# Minibinder variants against the SUKH-3 immunity protein

The target is the SUKH-3 immunity protein of a toxin-antitoxin system.

Target sequence: MSRLAQHLARIDVLRVRAFPHQRTEEADVVSGPGYHLAELARSEGFWGDDGTARAGLGEEYEAECGALSTLLSARWGEPQLLGMGGALIRGTEGEEIPEPWRELSGTTPYVELWRAEERWIAVAVTQRGPELPLQLLAAVTVNDPP

Starting binder sequence: GLEEQLEKIKKRLERIKELIEEVKEELENTDDKKKIMKAVFKLYLNTIELIEMVQKLIKDVENQ

Predicted structure:
Amino acid sequence: MSRLAQHLARIDVLRVRAFPHQRTEEADVVSGPGYHLAELARSEGFWGDDGTARAGLGEEYEAECGALSTLLSARWGEPQLLGMGGALIRGTEGEEIPEPWRELSGTTPYVELWRAEERWIAVAVTQRGPELPLQLLAAVTVNDPP
Amino acid sequence: GLEEQLEKIKKRLERIKELIEEVKEELENTDDKKKIMKAVFKLYLNTIELIEMVQKLIKDVENQ
């Protein structure tokens, strides 16, 4: 099964999976009330990098995210592009930002967002810190974007 | 010391000025919303860092 087909299969499972009442972590998925957040891919870390490896892998991860976005768009239409900067600032000022948006707001400039029936689907290339791995994440959630 | 903290704040302010110019250039020269959002995000991260540095300075002055 191709990597893109595997990503789609993972998203399809999460589209119908019930949400737990409390945060859980199972394999590559973090879930909680109203959301699932899945790691579809992960890079190596960037210890000692002068920026070259990060830039190259960033382009690869953006290309994979774009390919996934094209496939999701064929099913759910053109995505909304949601900037995460507003949620980041609001959260820093003490506003409660619902998951998965709070976690995403500190790790990526934007997400691509689809409405699939009664759930939101979001995808993004994320990074939790400059030495930490790049991730391709997918969120499936009933919690409205902030 | 306070002088060292002030120098770090000054450097962060200069970085923020550079990032503001980057956002301006992206707004004037591209239709690519993703590039604009990346530039804005960098500005937000640096602004949050400045706020934390100023808060630390204020706390250190109050404790002297």

All structures and binding outcomes here are computational estimates, and none has been measured.

## 1. Lys34→Asp/Lys38→Tyr

What does Lys34→Asp/Lys38→Tyr, in the binder's second helix, do? Predicted affinity falls sharply. In the starting design, Lys34 lies against target Leu81 and Tyr110 and forms a salt bridge with Glu112, while binder Lys38 meets target Pro109 and Tyr110. The variant cannot be placed reliably on the target. Aspartate may repel Glu112, but either edit could be responsible.

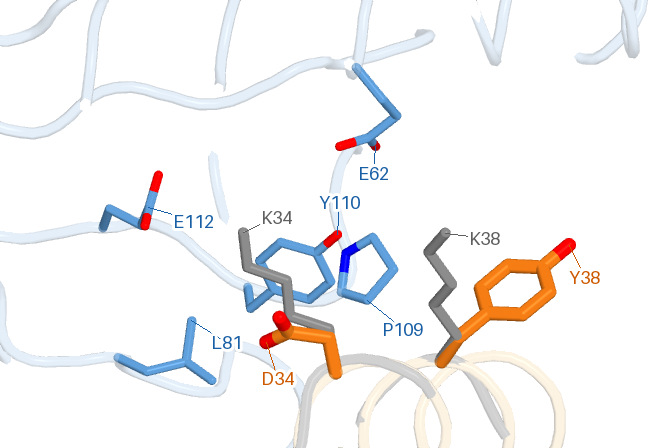
Lys34→Asp/Lys38→Tyr laid onto the earlier pose, with old side chains gray, new ones orange, and target Glu62, Leu81, Pro109, Tyr110 and Glu112 blue. Each close-up shows one of several predicted models, with close polar atoms joined by dashes; the discussion ignores those that don't recur across predictions.

## 2. Phe41→Leu

How does Phe41→Leu, further along that helix, fare? This variant is a far poorer predicted binder. Phe41 nestles among target Leu88, Ser105, Thr108 and Pro109, whereas leucine yields no dependable model of the complex. Both are hydrophobic, so the broad, flat ring seems to matter.

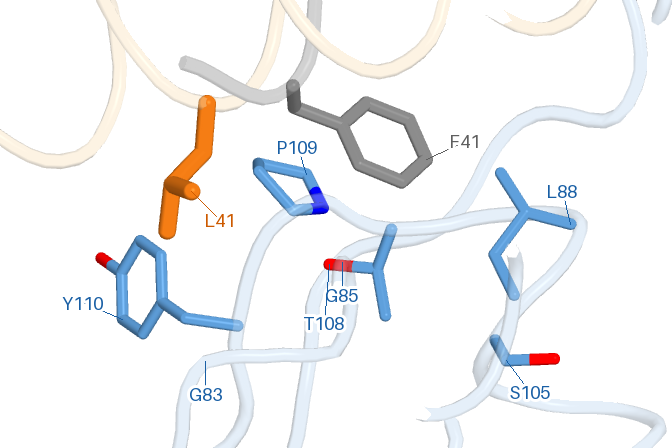
Phe41→Leu among target Leu88, Ser105, Thr108 and Pro109.

## 3. Tyr44→Ala

What about Tyr44→Ala, one turn later? It comes out far ahead in the prediction and becomes the parent sequence, on which further edits are made. Tyr44 touches target Gly85 and Ile89, and alanine still reaches Ile89. The contacts alone do not explain the gain, though the bulky ring may fit awkwardly in this pose.

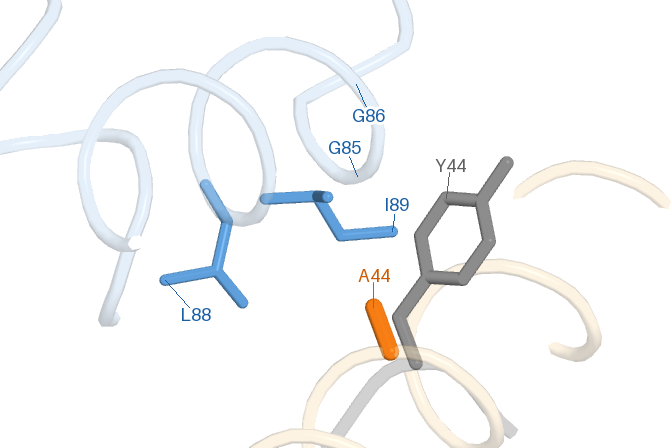
Tyr44→Ala beside target Gly85, Gly86, Leu88 and Ile89.

## 4. Phe41→Gln

Where does a polar side chain, from Phe41→Gln, leave the design? It underperforms in silico, and phenylalanine stays. The ring contacts target Leu88, Ser105, Gly106, Thr108 and Pro109. Glutamine keeps Pro109 and forms hydrogen bonds to the target backbone at Gly85, Ser105 and Thr108. These apparently fail to repay the lost packing, perhaps because an amide must give up water to make them.

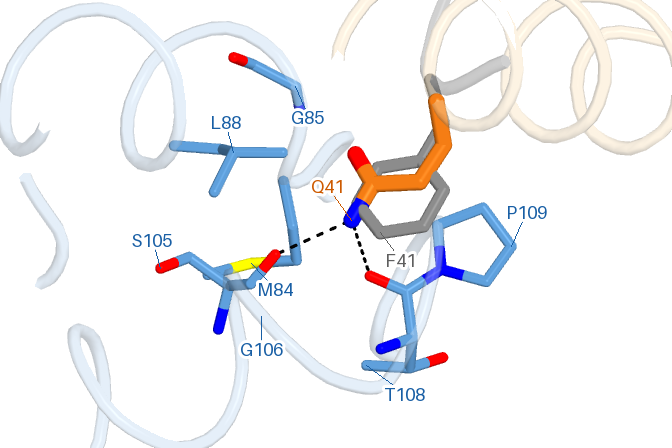
Phe41→Gln with target Gly85, Leu88, Ser105, Thr108 and Pro109.

## 5. Ile48→Met

What follows from Ile48→Met, also in the second helix? The variant is predicted to bind more weakly and is set aside. Isoleucine rests against Leu88 and Thr92 of the target, while methionine retains only Thr92. Losing the hydrophobic contact with Leu88 is a plausible cause.

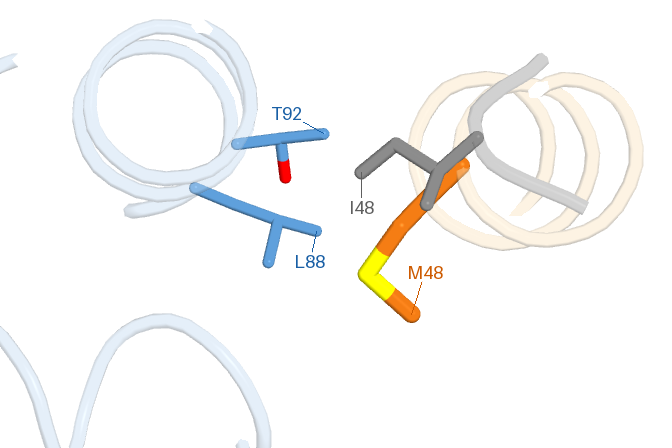
Ile48→Met next to target Leu88 and Thr92.

## 6. Lys34→Gln

What happens when Lys34→Gln removes a positive charge? Predicted affinity falls steeply, so lysine remains. Both side chains touch target Leu81 and Tyr110, and the model of this parent sequence shows no salt bridge from Lys34, so the contacts leave the drop unexplained. Longer-range attraction to target Glu112 may be what glutamine lacks.

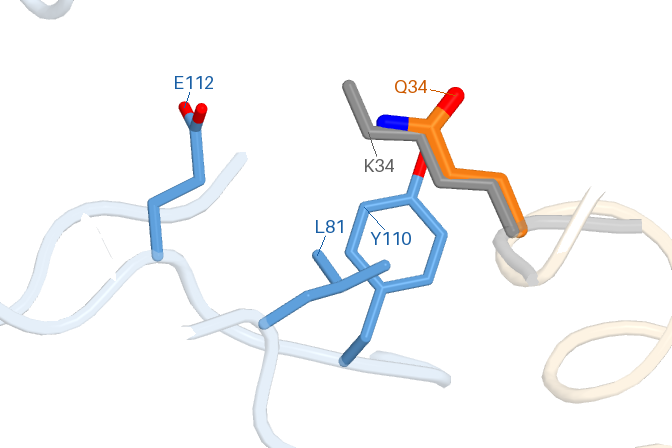
Lys34→Gln near target Leu81, Tyr110 and Glu112.

## 7. Lys42→Glu/Ile48→Lys

How does the second helix take the charge changes of Lys42→Glu/Ile48→Lys? The variant outperforms the parent sequence in silico, and both edits are carried forward alongside Ala44. Binder position 42 has no consistent target partner before or after. Lys48 keeps the contacts with target Leu88 and Thr92, presumably through the hydrocarbon stretch of its side chain.

Nearby, binder Thr47 now meets target Ile89, and binder Ile51 meets target Thr92. This extra packing may account for the gain, which cannot be assigned to either edit alone.

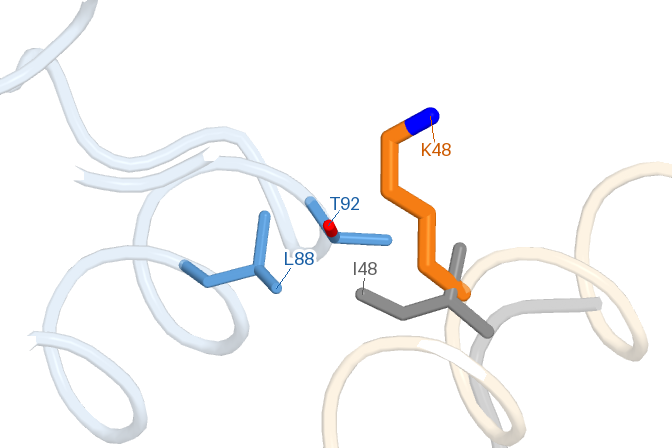
Ile48→Lys beside target Leu88 and Thr92.

## 8. Phe41→Val

What does Phe41→Val do in this background? It comes out far behind in the prediction and is dropped. Phenylalanine spans target Leu88, Gly106, Thr108 and Pro109, but with valine the binder's placement becomes uncertain. As with leucine, a smaller aliphatic group probably cannot cover the surface that the ring does.

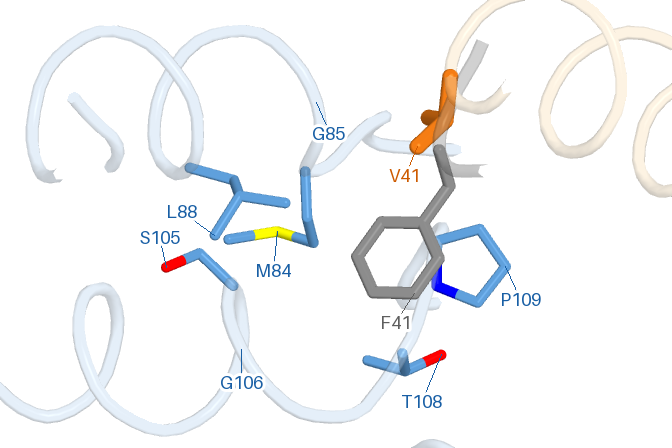
Phe41→Val among target Leu88, Gly106, Thr108 and Pro109.

## 9. Ala44→Tyr

And if Ala44→Tyr restores the starting residue? Predicted affinity rises, making this the new parent sequence. Alanine sits by target Gly85 and Ile89, whereas tyrosine leans on Leu88, and the whole binder shifts. Arg12, in its first helix, gains contact with target Pro130 and a salt bridge to Glu131. Binder Lys34 pairs with target Glu112 again, while binder Met37 leaves target Leu81, Leu82 and Gly83.

The preference at position 44 has thus reversed since variant 3. With Glu42 and Lys48 present, the ring seems to suit a different pose, one with better charge pairing. An edit's value can depend on the sequence around it.

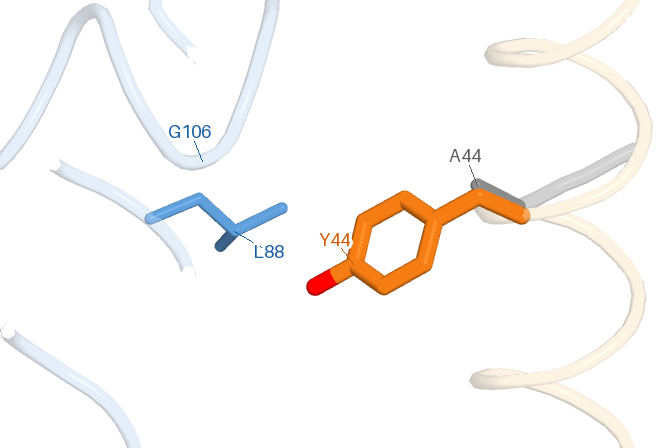
Ala44→Tyr near target Leu88 and Gly106, with the old binder laid onto the new pose.

## 10. Lys34→His/Glu42→Gln

What is the effect of Lys34→His/Glu42→Gln? The result is a poorer predicted binder, and neither edit is kept. His34 preserves the contacts with target Leu81 and Tyr110 but loses the salt bridge to Glu112. In the shifted pose, binder Glu42 touches target Arg54; glutamine does too, adding a hydrogen bond to target Gln127. Binder Arg15 also reaches target Gly51. Since histidine is mostly neutral, lost charge at position 34 would fit variants 1 and 6, although these edits are not tested separately.

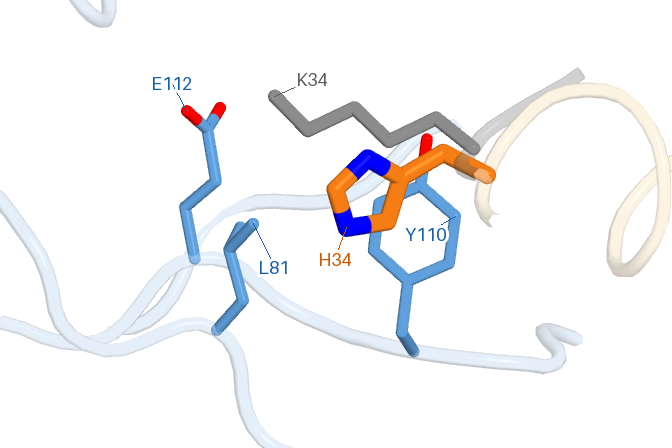
Lys34→His with target Leu81, Tyr110 and Glu112.

## 11. Asp32→Ser/Lys38→Arg

How does Asp32→Ser/Lys38→Arg compare? Predicted affinity is about the same, and the parent sequence stands. Position 32, in the binder's loop, makes no lasting contact either way. Lys38 forms a salt bridge with target Glu62, lies along Pro109 and Tyr110, and donates a hydrogen bond to the Val125 backbone. Arginine preserves all this, adding packing against target Glu62 and Val125 and hydrogen bonds to Thr108 and Tyr110. A long, positive side chain may already supply most of what this site rewards.

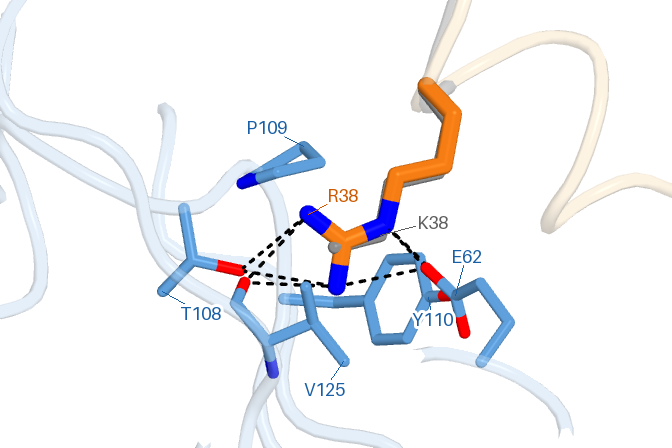
Lys38→Arg among target Glu62, Thr108, Pro109, Tyr110 and Val125.

## 12. Leu45→Ile

What comes of Leu45→Ile, an exchange of isomers in the second helix? The variant is predicted to bind much more weakly and is discarded. Leucine touches target Gln127; isoleucine touches Gln127 and Pro130, while binder Lys34 loses target Leu81. These modest changes hardly explain so large a drop. Branching next to the backbone may alter the fit, and it is generally less favorable in a helix.

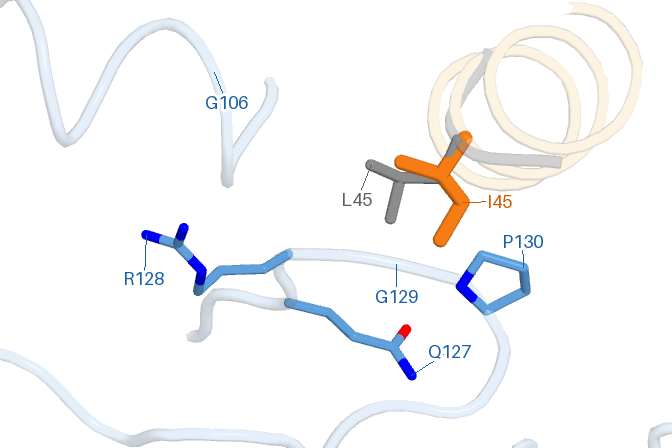
Leu45→Ile beside target Gln127, Arg128, Gly129 and Pro130.

## 13. Leu45→Tyr

What about a larger residue there, with Leu45→Tyr? It underperforms badly in silico, so leucine stays. Where Leu45 meets target Gln127, tyrosine gives no trustworthy pose to inspect. The ring may crowd this target loop; together with the isoleucine result, that suggests a site sensitive to shape.

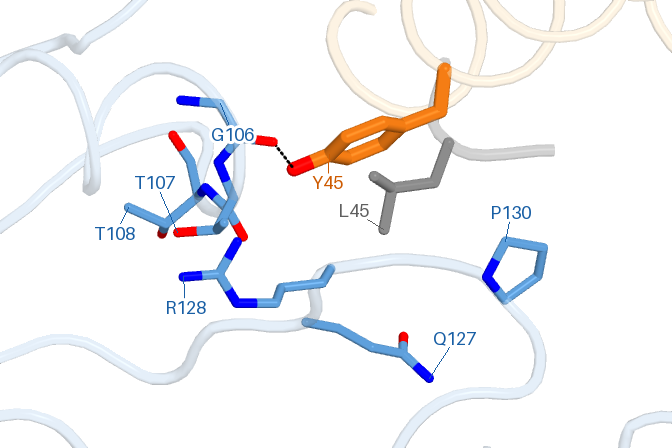
Leu45→Tyr near target Gly106, Thr107, Gln127 and Pro130.

## 14. Gln55→Leu

How does the design respond to Gln55→Leu, late in the second helix? The prediction is essentially level, and the edit is not adopted. Neither side chain engages the target consistently, so the added hydrophobic surface probably has nothing to bury itself against.

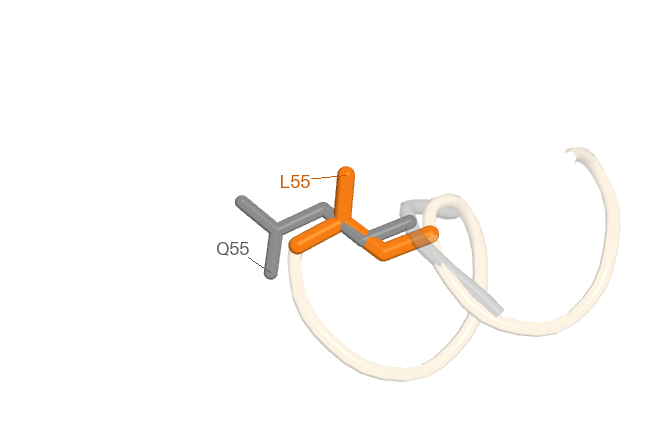
Gln55→Leu, with no target residue close enough to draw.

## 15. Met37→His

What does Met37→His, in the same helix, bring? Predicted affinity falls a long way, and methionine is retained. Met37 lies against target Pro109 and Tyr110, while the variant has no well-defined position on the target. A rigid, polar ring is probably a poor substitute for a flexible, nonpolar chain on this patch.

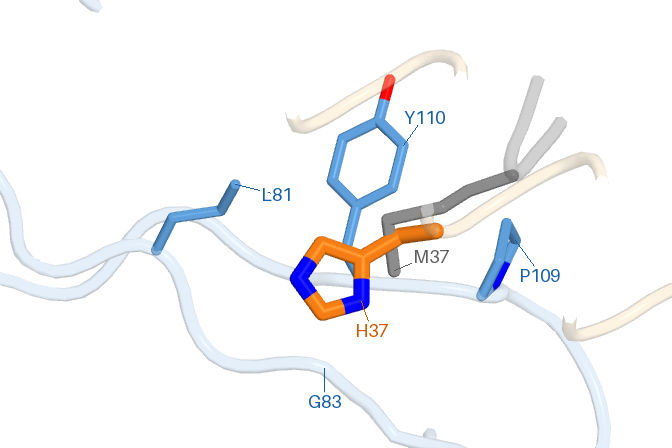
Met37→His with target Leu81, Gly83, Pro109 and Tyr110.

## 16. Glu3→Leu/Glu49→Ser

What happens when Glu3→Leu/Glu49→Ser removes a negative charge from each helix? The variant roughly ties in silico, leaving the parent sequence unchanged. Binder position 3 has no regular target contact in either form, and Ser49 touches target Pro130 as Glu49 does. Neither glutamate appears essential, though they are only changed together.

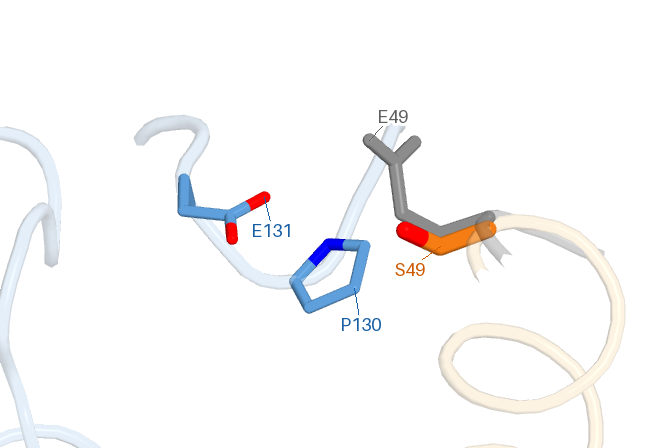
Glu49→Ser beside target Pro130 and Glu131.

## What the target wants from a binder

The best design overall is variant 9, a far better predicted binder than the start, with a confidently modelled interface. Because position 44 returns to tyrosine, its only net change is Lys42→Glu/Ile48→Lys.

Final binder sequence: GLEEQLEKIKKRLERIKELIEEVKEELENTDDKKKIMKAVFELYLNTKELIEMVQKLIKDVENQ

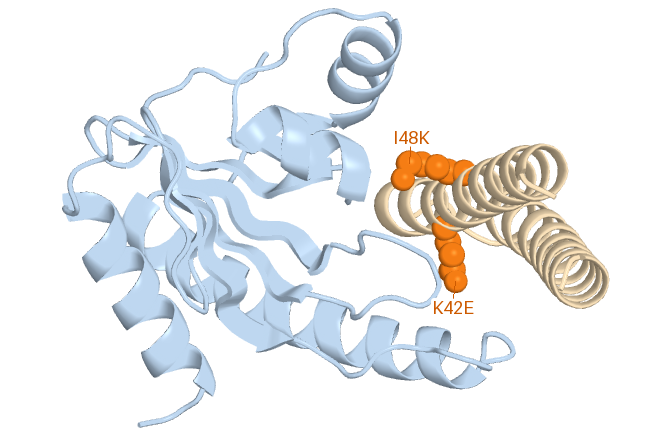
The final complex, with the target pale blue, the binder pale orange, and the side chains changed by Lys42→Glu/Ile48→Lys as orange spheres.

The predictions favor a binder helix that covers target Pro109 and Tyr110 with nonpolar surface and offers positive charge to the acids nearby. That means lysine at binder position 34 for target Glu112, lysine or arginine at 38 for target Glu62, methionine at 37, and a phenylalanine ring at 41 against target Thr107, Thr108 and Pro109. They also favor leucine at binder position 45, beside target Gln127. Binder Tyr44, against target Leu88, is preferred to alanine once Glu42 and Lys48 are in place, in a pose that lets binder Arg12 pair with target Glu131.

The edits tried at binder positions 3, 32, 49 and 55 make little predicted difference. The predictions argue against a neutral or acidic residue at 34, histidine at 37, a smaller aliphatic or polar residue at 41, isoleucine or tyrosine at 45, and methionine at 48.